Mutations in a minibinder designed against ElaA

The target is the ElaA protein from Actinomycetota, or possibly one domain of it.

Target sequence: MVDPLHAAPPLGSGAAAARERRRPAAGGSRTIHRMVEVHQAGFAQLDPHTLYEVLRLRAEVFVVEQDCPYQDLDNRDVEPTALHVWSTGDGALLGYLRVLEEPDGTARIGRVVVRGAARGTGVVQRLMHAALAHIGARPSVLAAQAHLERFYARFGYRACGPGFDEDGIPHLPMRRDAD

Starting binder sequence: MAEEFSEEVGNEVLKEVDELAEKAGAHIMKFEFDEEYEIPGSSRVIVFPNGSFVVVEVQPNGKLSMYPESDWNKEGPLTKEELIKKLKEAIEAQ

In silico complex, binder last:
Amino acid sequence: MVDPLHAAPPLGSGAAAARERRRPAAGGSRTIHRMVEVHQAGFAQLDPHTLYEVLRLRAEVFVVEQDCPYQDLDNRDVEPTALHVWSTGDGALLGYLRVLEEPDGTARIGRVVVRGAARGTGVVQRLMHAALAHIGARPSVLAAQAHLERFYARFGYRACGPGFDEDGIPHLPMRRDAD
Amino acid sequence: MAEEFSEEVGNEVLKEVDELAEKAGAHIMKFEFDEEYEIPGSSRVIVFPNGSFVVVEVQPNGKLSMYPESDWNKEGPLTKEELIKKLKEAIEAQ
Repeated sequence: MVDPLHAAPPLGSGAAAARERRRPAAGGSRTIHRMVEVHQAGFAQLDPHTLYEVLRLRAEVFVVEQDCPYQDLDNRDVEPTALHVWSTGDGALLGYLRVLEEPDGTARIGRVVVRGAARGTGVVQRLMHAALAHIGARPSVLAAQAHLERFYARFGYRACGPGFDEDGIPHLPMRRDAD
Repeated sequence: MAEEFSEEVGNEVLKEVDELAEKAGAHIMKFEFDEEYEIPGSSRVIVFPNGSFVVVEVQPNGKLSMYPESDWNKEGPLTKEELIKKLKEAIEAQ
């Protein structure tokens, strides 16, 4: 197996950000941003400062937090059909995902990441909404940490192959069929 | 009683949203509230024929919002009339 995040979307990290933390109770001390926006762009329309911040967040979560050295820059960020989707709150980057197009036209969601302070605040749901709007009726796939199977099932994803272990964390390939 | 009233009103709003979106030829994806998995409210992703989209959210307390301008109600909660008006405007902009 290559680097745990290389051959498959780093859904483990994004999944960890989305589903490893319970939403705090109403009186919790989580950061809540008042001006949450979601943006999307292809690589050619992505401004360099946003690109740098996205890559910094991916490295922060996947490499630094997970203590897993790997080549996060896989040459797919620059594909003409790649869509970069990110969320900001009060001017700060909160989270990100990438949508790729596979050779058979299937979309692939990967690189799902949320800044630690924004986890459990609905950021991943908003990113997934934007991704699904872009994907439309096309079939799509992702690889989820197995404990997040039910989370992605709420977006119409179902297990589509045998599970695999990545850095001691069970993962499950999941597919949403064409509409 | 308050939760039941809010849920009932929210379901009625989403029914009207679904009907408007269907008339506009939009593709509708439906998602339901799930506290366990941090899905904070029931929602619709409405994709128009030109590829643009809006998201409508209804929280369990009946609070309404519309994405991409939604930010957990930065302008306060929308009334039903405000939400329906914004959706119709998005449809007309197609």

All structures and outcomes here are computed, so each verdict reflects a predicted interface and not a measured affinity.

The first variant carries V47→W in the binder's second strand. The starting design cannot be placed reliably on the target, so V47 has no assignable contacts. The mutation is predicted to be deleterious. Tryptophan adds a large aromatic surface, but the placement stays uncertain and offers no structural explanation.

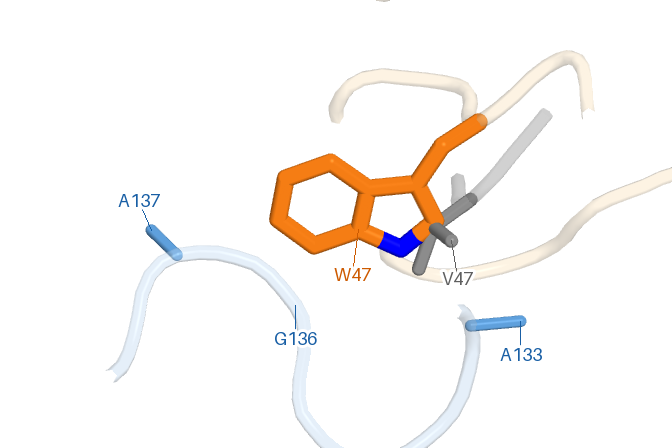
V47→W near target A133, G136 and A137, with the old side chain in gray, the new one in orange and target residues in blue. The close-ups each come from a single predicted structure, whose polar contacts are dashed; some don't hold up in repeat predictions, and the text doesn't count them.

F53→D replaces an aromatic residue of the third strand, also without defined partners, with a short acid. This variant comes out behind in the prediction and has no settled binding mode. Aspartate is generally a poor strand former, which may contribute.

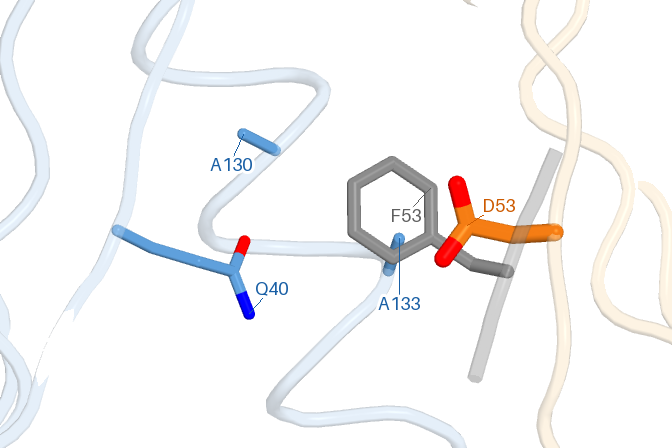
F53→D with target Q40, A130 and A133.

M29→D + D34→Q adds a negative charge to the first strand and removes one from the following loop, at positions with no established contacts. The pair is disfavored by the calculation. The complex remains poorly defined, and the effects of the two mutations cannot be separated.

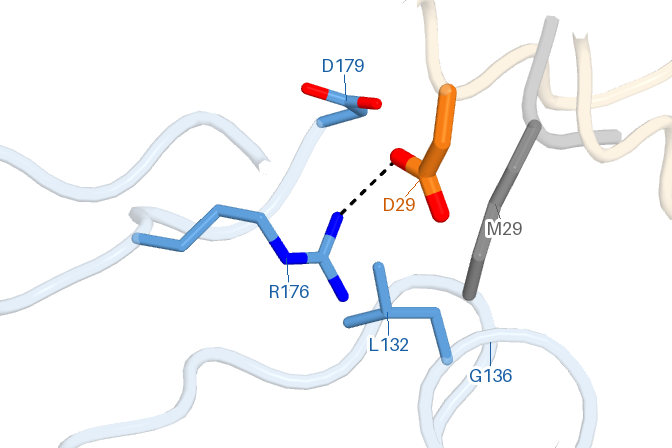
M29→D with target L132, G136, R176 and D179.

E38→A trims an acidic loop residue, whose partners are likewise unknown, to a methyl group. The result is a predicted loss. Alanine gives up both charge and side-chain hydrogen bonding, but without a dependable pose neither can be identified as the cause.

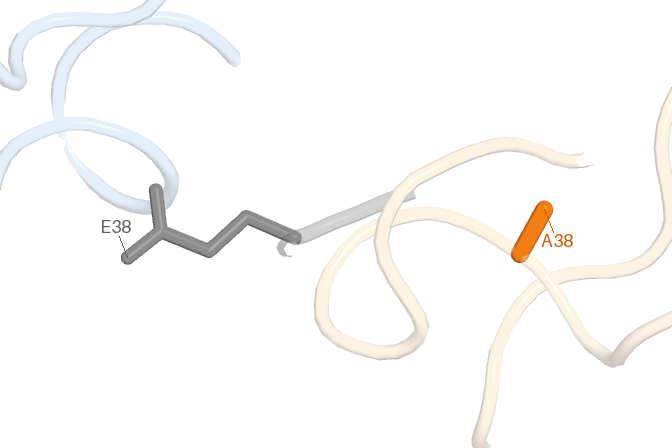
E38→A, with the old binder laid onto the new pose and no target residue close enough to draw.

V47→F exchanges the second-strand valine, still without assigned contacts, for an aromatic residue smaller than tryptophan. It is expected to hurt. No credible docking geometry emerges to show how the ring would meet the target.

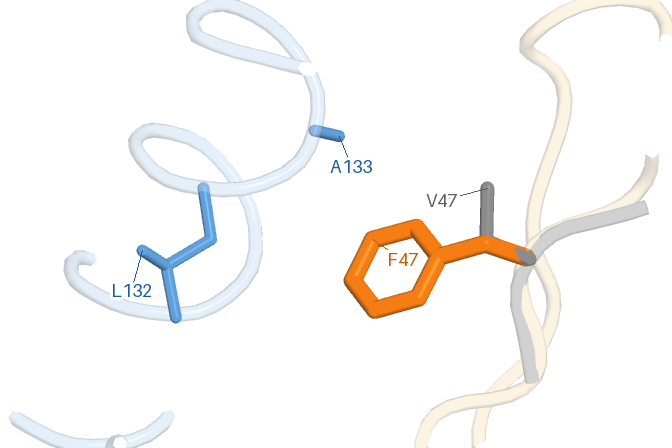
V47→F with target L132 and A133, the old binder laid onto the new pose.

V47→S makes the same valine small and polar. This variant also falls behind the starting design in the prediction, and its placement is unresolved. Since larger and smaller replacements both lose, the position may suit valine's compact, β-branched shape, which is well adapted to strands.

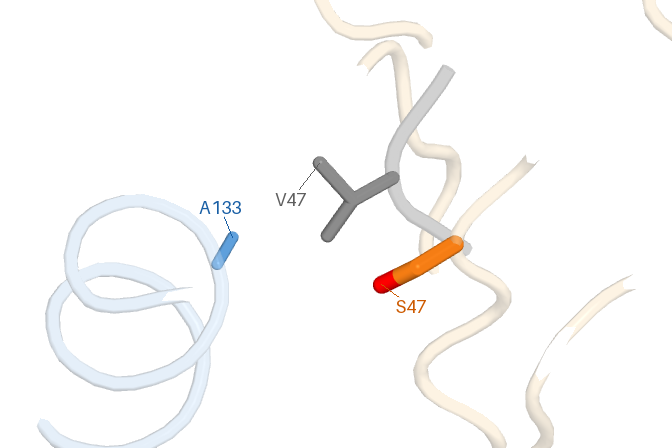
V47→S beside target A133.

M29→Q + P40→T + W72→E puts polar side chains at one strand position and two loop positions, none with known target partners. The combination is predicted to be deleterious, and the starting design remains the incumbent. Loss of nonpolar surface is a possible reason, though there is no trustworthy interface against which to check it.

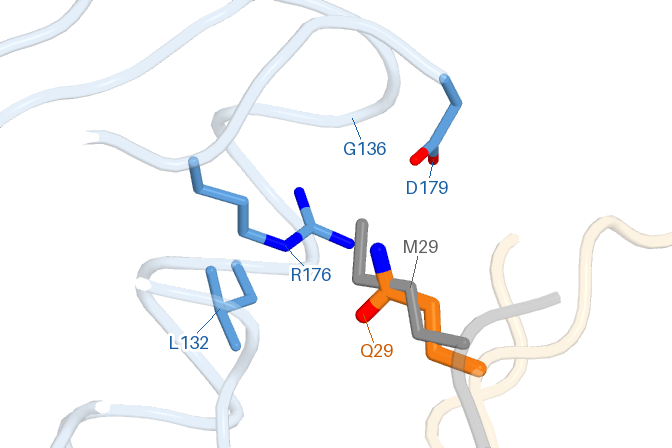
M29→Q with target L132, G136, R176 and D179.

F33→L + E38→R + F53→L turns two aromatic residues into leucines and reverses a charge. Binder F33 and E38 lie in a loop and F53 in the third strand, all with undetermined contacts. The calculation disfavors this variant. Its orientation on the target is again uncertain, and no single mutation can be blamed.

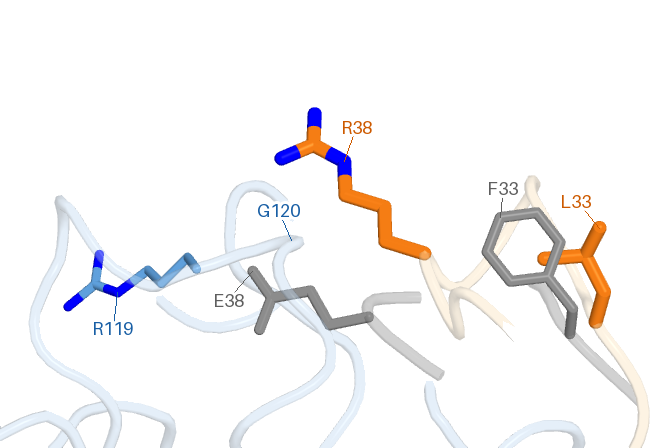
E38→R and F33→L with target R119 and G120, the old binder laid onto the new pose.

K15→R + I39→E + W72→F alters the first helix and two loop positions, none of which has assignable contacts. The outcome is a large predicted gain, and this variant becomes the incumbent. The binder now adopts a defined pose, with its F72 resting against target V38 and R126. Binder E39 only grazes target T121, G122, Q125 and R126, while binder R15 makes no consistent contact. The fit of the smaller ring at position 72 is one plausible contribution, but the three mutations arrive together and the credit cannot be divided.

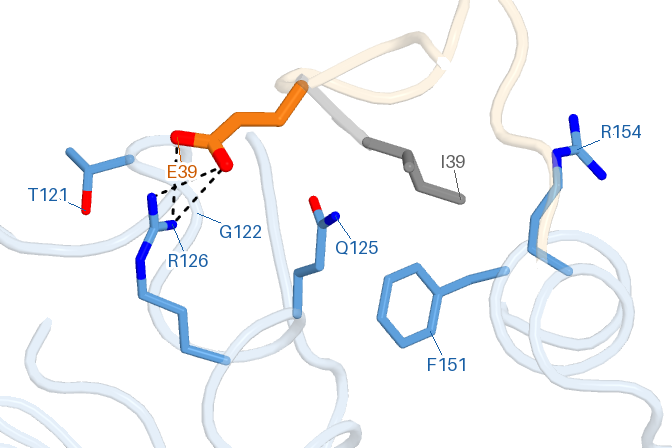
I39→E with target T121, G122, Q125, R126, F151 and R154.

H27→F + Y37→F is made on this new background. In the incumbent, binder H27 in the first strand lies against target D179 and hydrogen-bonds to it, and binder Y37 in the loop contacts target F151. The pair is predicted to be beneficial and is carried forward. F27 now sits on target G136 and A137, and F37 reaches target R154 as well as F151. The backbone of binder E32 also gains a hydrogen bond to target R154. Both mutations keep a ring while removing its polar atoms, which may suit the small glycine and alanine at one site and the phenyl ring and arginine stem at the other. Either could account for the gain.

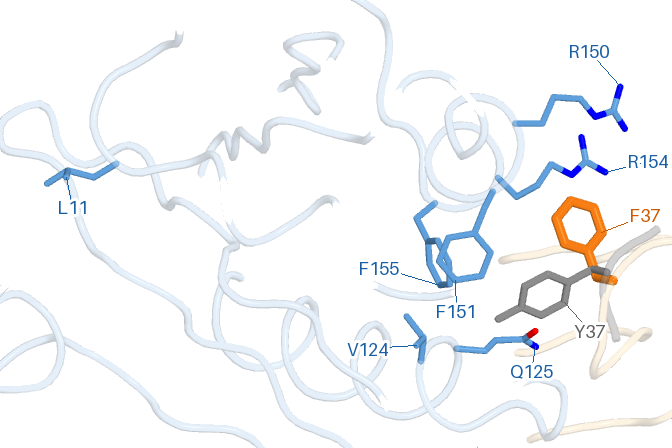
Y37→F among target residues including Q125, R150, F151, R154 and F155.

E39→D shortens a loop side chain by one methylene. Binder E39 at this stage forms a salt bridge with target R126 and a backbone hydrogen bond to target Q125. The variant comes out behind in the prediction. D39 keeps the backbone bond but loses the salt bridge, and renewed contact between binder F72 and target V38 does not make up the difference. Aspartate probably retains the cost of holding a charge at the interface while lacking the reach to pair it with the arginine.

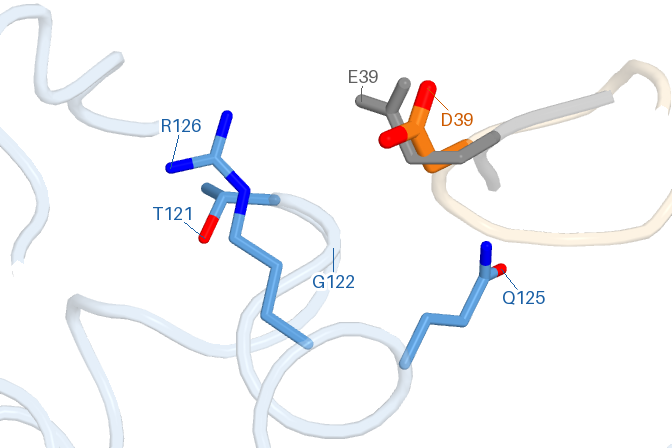
E39→D with target T121, G122, Q125 and R126.

F27→S + E39→W changes the binder ring that covers target G136 and A137, along with the glutamate that engages target Q125 and R126. The calculation strongly disfavors the pair. The binder no longer has a reliable position, so new contacts cannot be assigned. Serine may leave the first patch uncovered, or tryptophan may be too bulky for the second, and this variant does not distinguish the two.

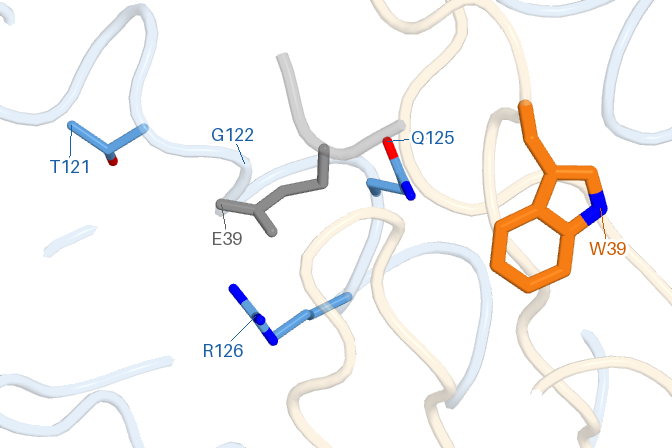
E39→W with target T121, G122, Q125 and R126, the variant laid onto the earlier design's pose.

D34→E + E39→V + K74→E involves three binder loop residues. D34 lightly contacts target R150 and R154, E39 holds its bonds to target Q125 and R126, and K74 brushes target M35. A large predicted loss follows, and the binding mode becomes uncertain. Valine cannot form the salt bridge and may be too short to replace it with packing. The other two mutations could also matter, however, and the earlier contacts do not explain the size of the loss.

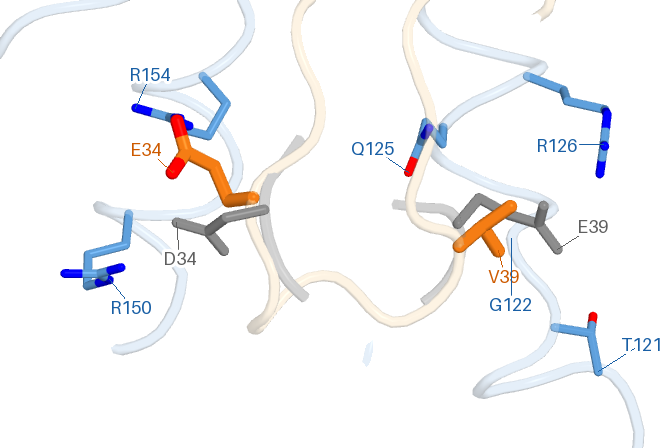
E39→V and D34→E with target T121, G122, Q125, R126, R150 and R154, the variant laid onto the earlier design's pose.

F31→Q + E39→Q + Y67→E replaces two aromatic strand residues and the acid paired with target R126. Binder F31, in the first strand, nestles against target H129, L132 and F155, and binder Y67, in the fourth, leans on target R126. The combination is expected to hurt greatly, and the incumbent stands. No well-defined complex remains. Removing rings that lie against the target's helices is a likely cause, although their share cannot be separated from that of the lost charge at position 39.

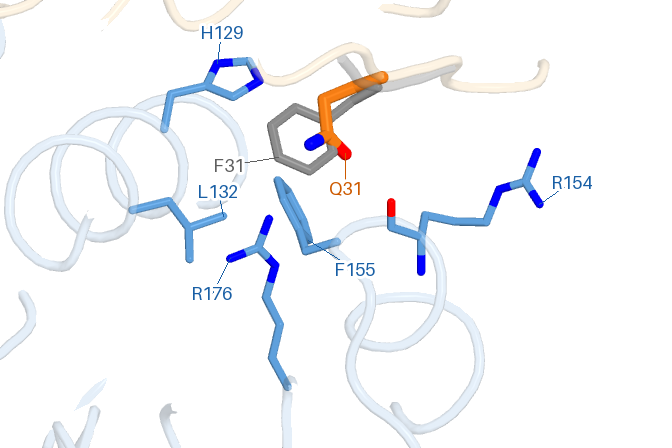
F31→Q with target H129, L132, R154, F155 and R176, the variant laid onto the earlier design's pose.

E39→I puts the starting residue back in place of the glutamate, which has its salt bridge to target R126 and backbone bond to target Q125. The mutation is favored by the calculation and joins the incumbent. I39 preserves the backbone bond and packs against target G122 and R126. Contacts around target Q125 also shift, as binder F37 settles against it, the backbone of binder E38 hydrogen-bonds to it, and binder F33 loses touch with it.

Nonpolar packing of the appropriate size thus appears to be worth more here than the salt bridge. This reading fits the loss with aspartate, which supplies neither, while tryptophan, valine and glutamine are seen only alongside other mutations. It also suggests that the gain from K15→R + I39→E + W72→F owes more to the other two mutations than to the glutamate, though the background has since changed.

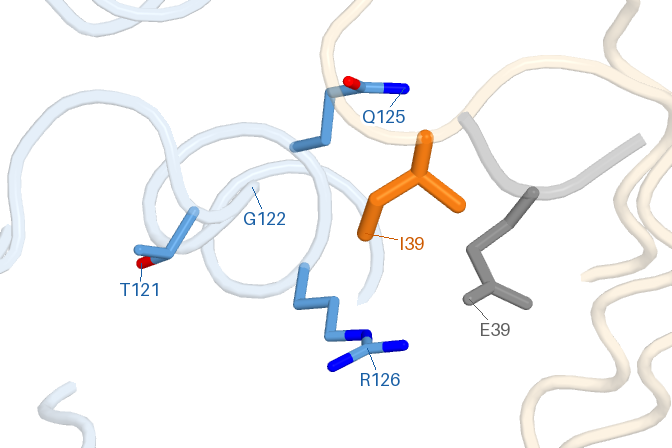
E39→I with target T121, G122, Q125 and R126.

D71→G removes the side chain of a binder loop residue that makes only glancing contact with target M35. It is predicted to be neutral and is not retained. G71 has no persistent target contact, which suggests that this position is peripheral and that the aspartate contributes little.

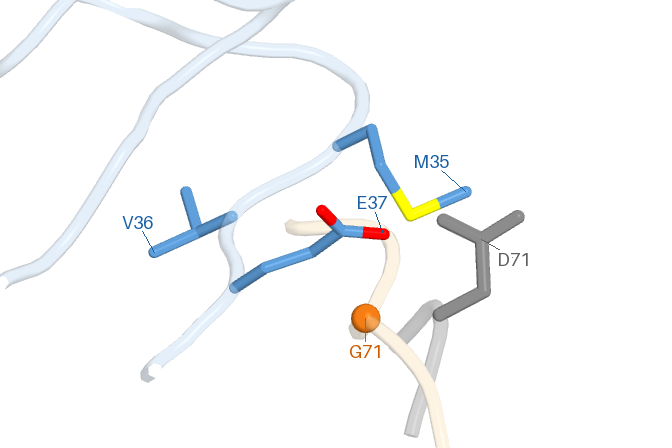
D71→G with target M35, V36 and E37.

The best design overall is the incumbent produced by E39→I. It differs from the start by K15→R + H27→F + Y37→F + W72→F, comes out far ahead of it in the prediction, and has a confidently modelled interface.

Final binder sequence: MAEEFSEEVGNEVLREVDELAEKAGAFIMKFEFDEEFEIPGSSRVIVFPNGSFVVVEVQPNGKLSMYPESDFNKEGPLTKEELIKKLKEAIEAQ

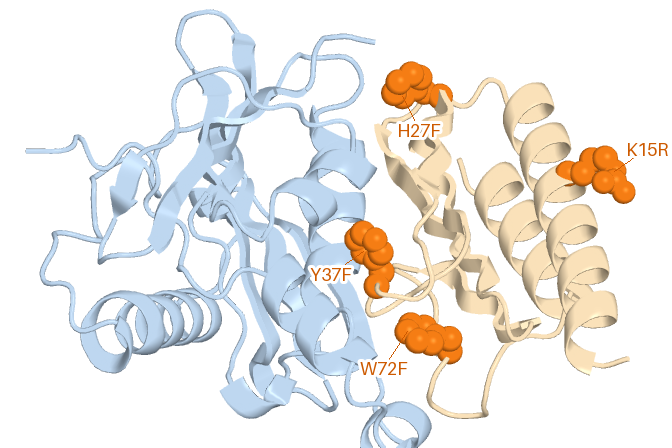
The final complex, with the target in pale blue, the binder in pale orange and the side chains that differ from the start as orange spheres.

The predictions favor a binder that lays a largely hydrophobic sheet across the target helix bearing Q125 to A133. In the binder's first strand, F27 covers target G136, A137 and D179, M29 meets target L132, and F31 contacts target H129, L132 and F155. Binder V45, V47, F53 and V55 together cover target H129, A130 and A133. Polar groups complete this face: binder S43 and Y67 hydrogen-bond to target H129, binder E57 forms a salt bridge with target R126, and the Y67 ring rests on target V38 and R126. Most of these positions are not tested singly, so their roles are inferred mainly from the final model.

In the binder loop after the first strand, the favored design has phenylalanines at 33 and 37 against the patch formed by target F151, R154 and F155, and an aspartate at 34 paired with target R150 and R154. A glutamate at 38 hydrogen-bonds to the backbone of target G120 to G122, and the binder backbone at 38 and 39 bonds to target Q125. Position 39 does best with isoleucine, followed by glutamate and then aspartate. Binder R15 and F72 are retained, although neither has an evident contact in the final interface.

The calculations argue against a short acid at binder position 39 and against combinations that trade the rings at 27, 31 or 67 for polar side chains. With less structural support, they also disfavor aromatic residues or serine at 47, aspartate at 53 and alanine at 38.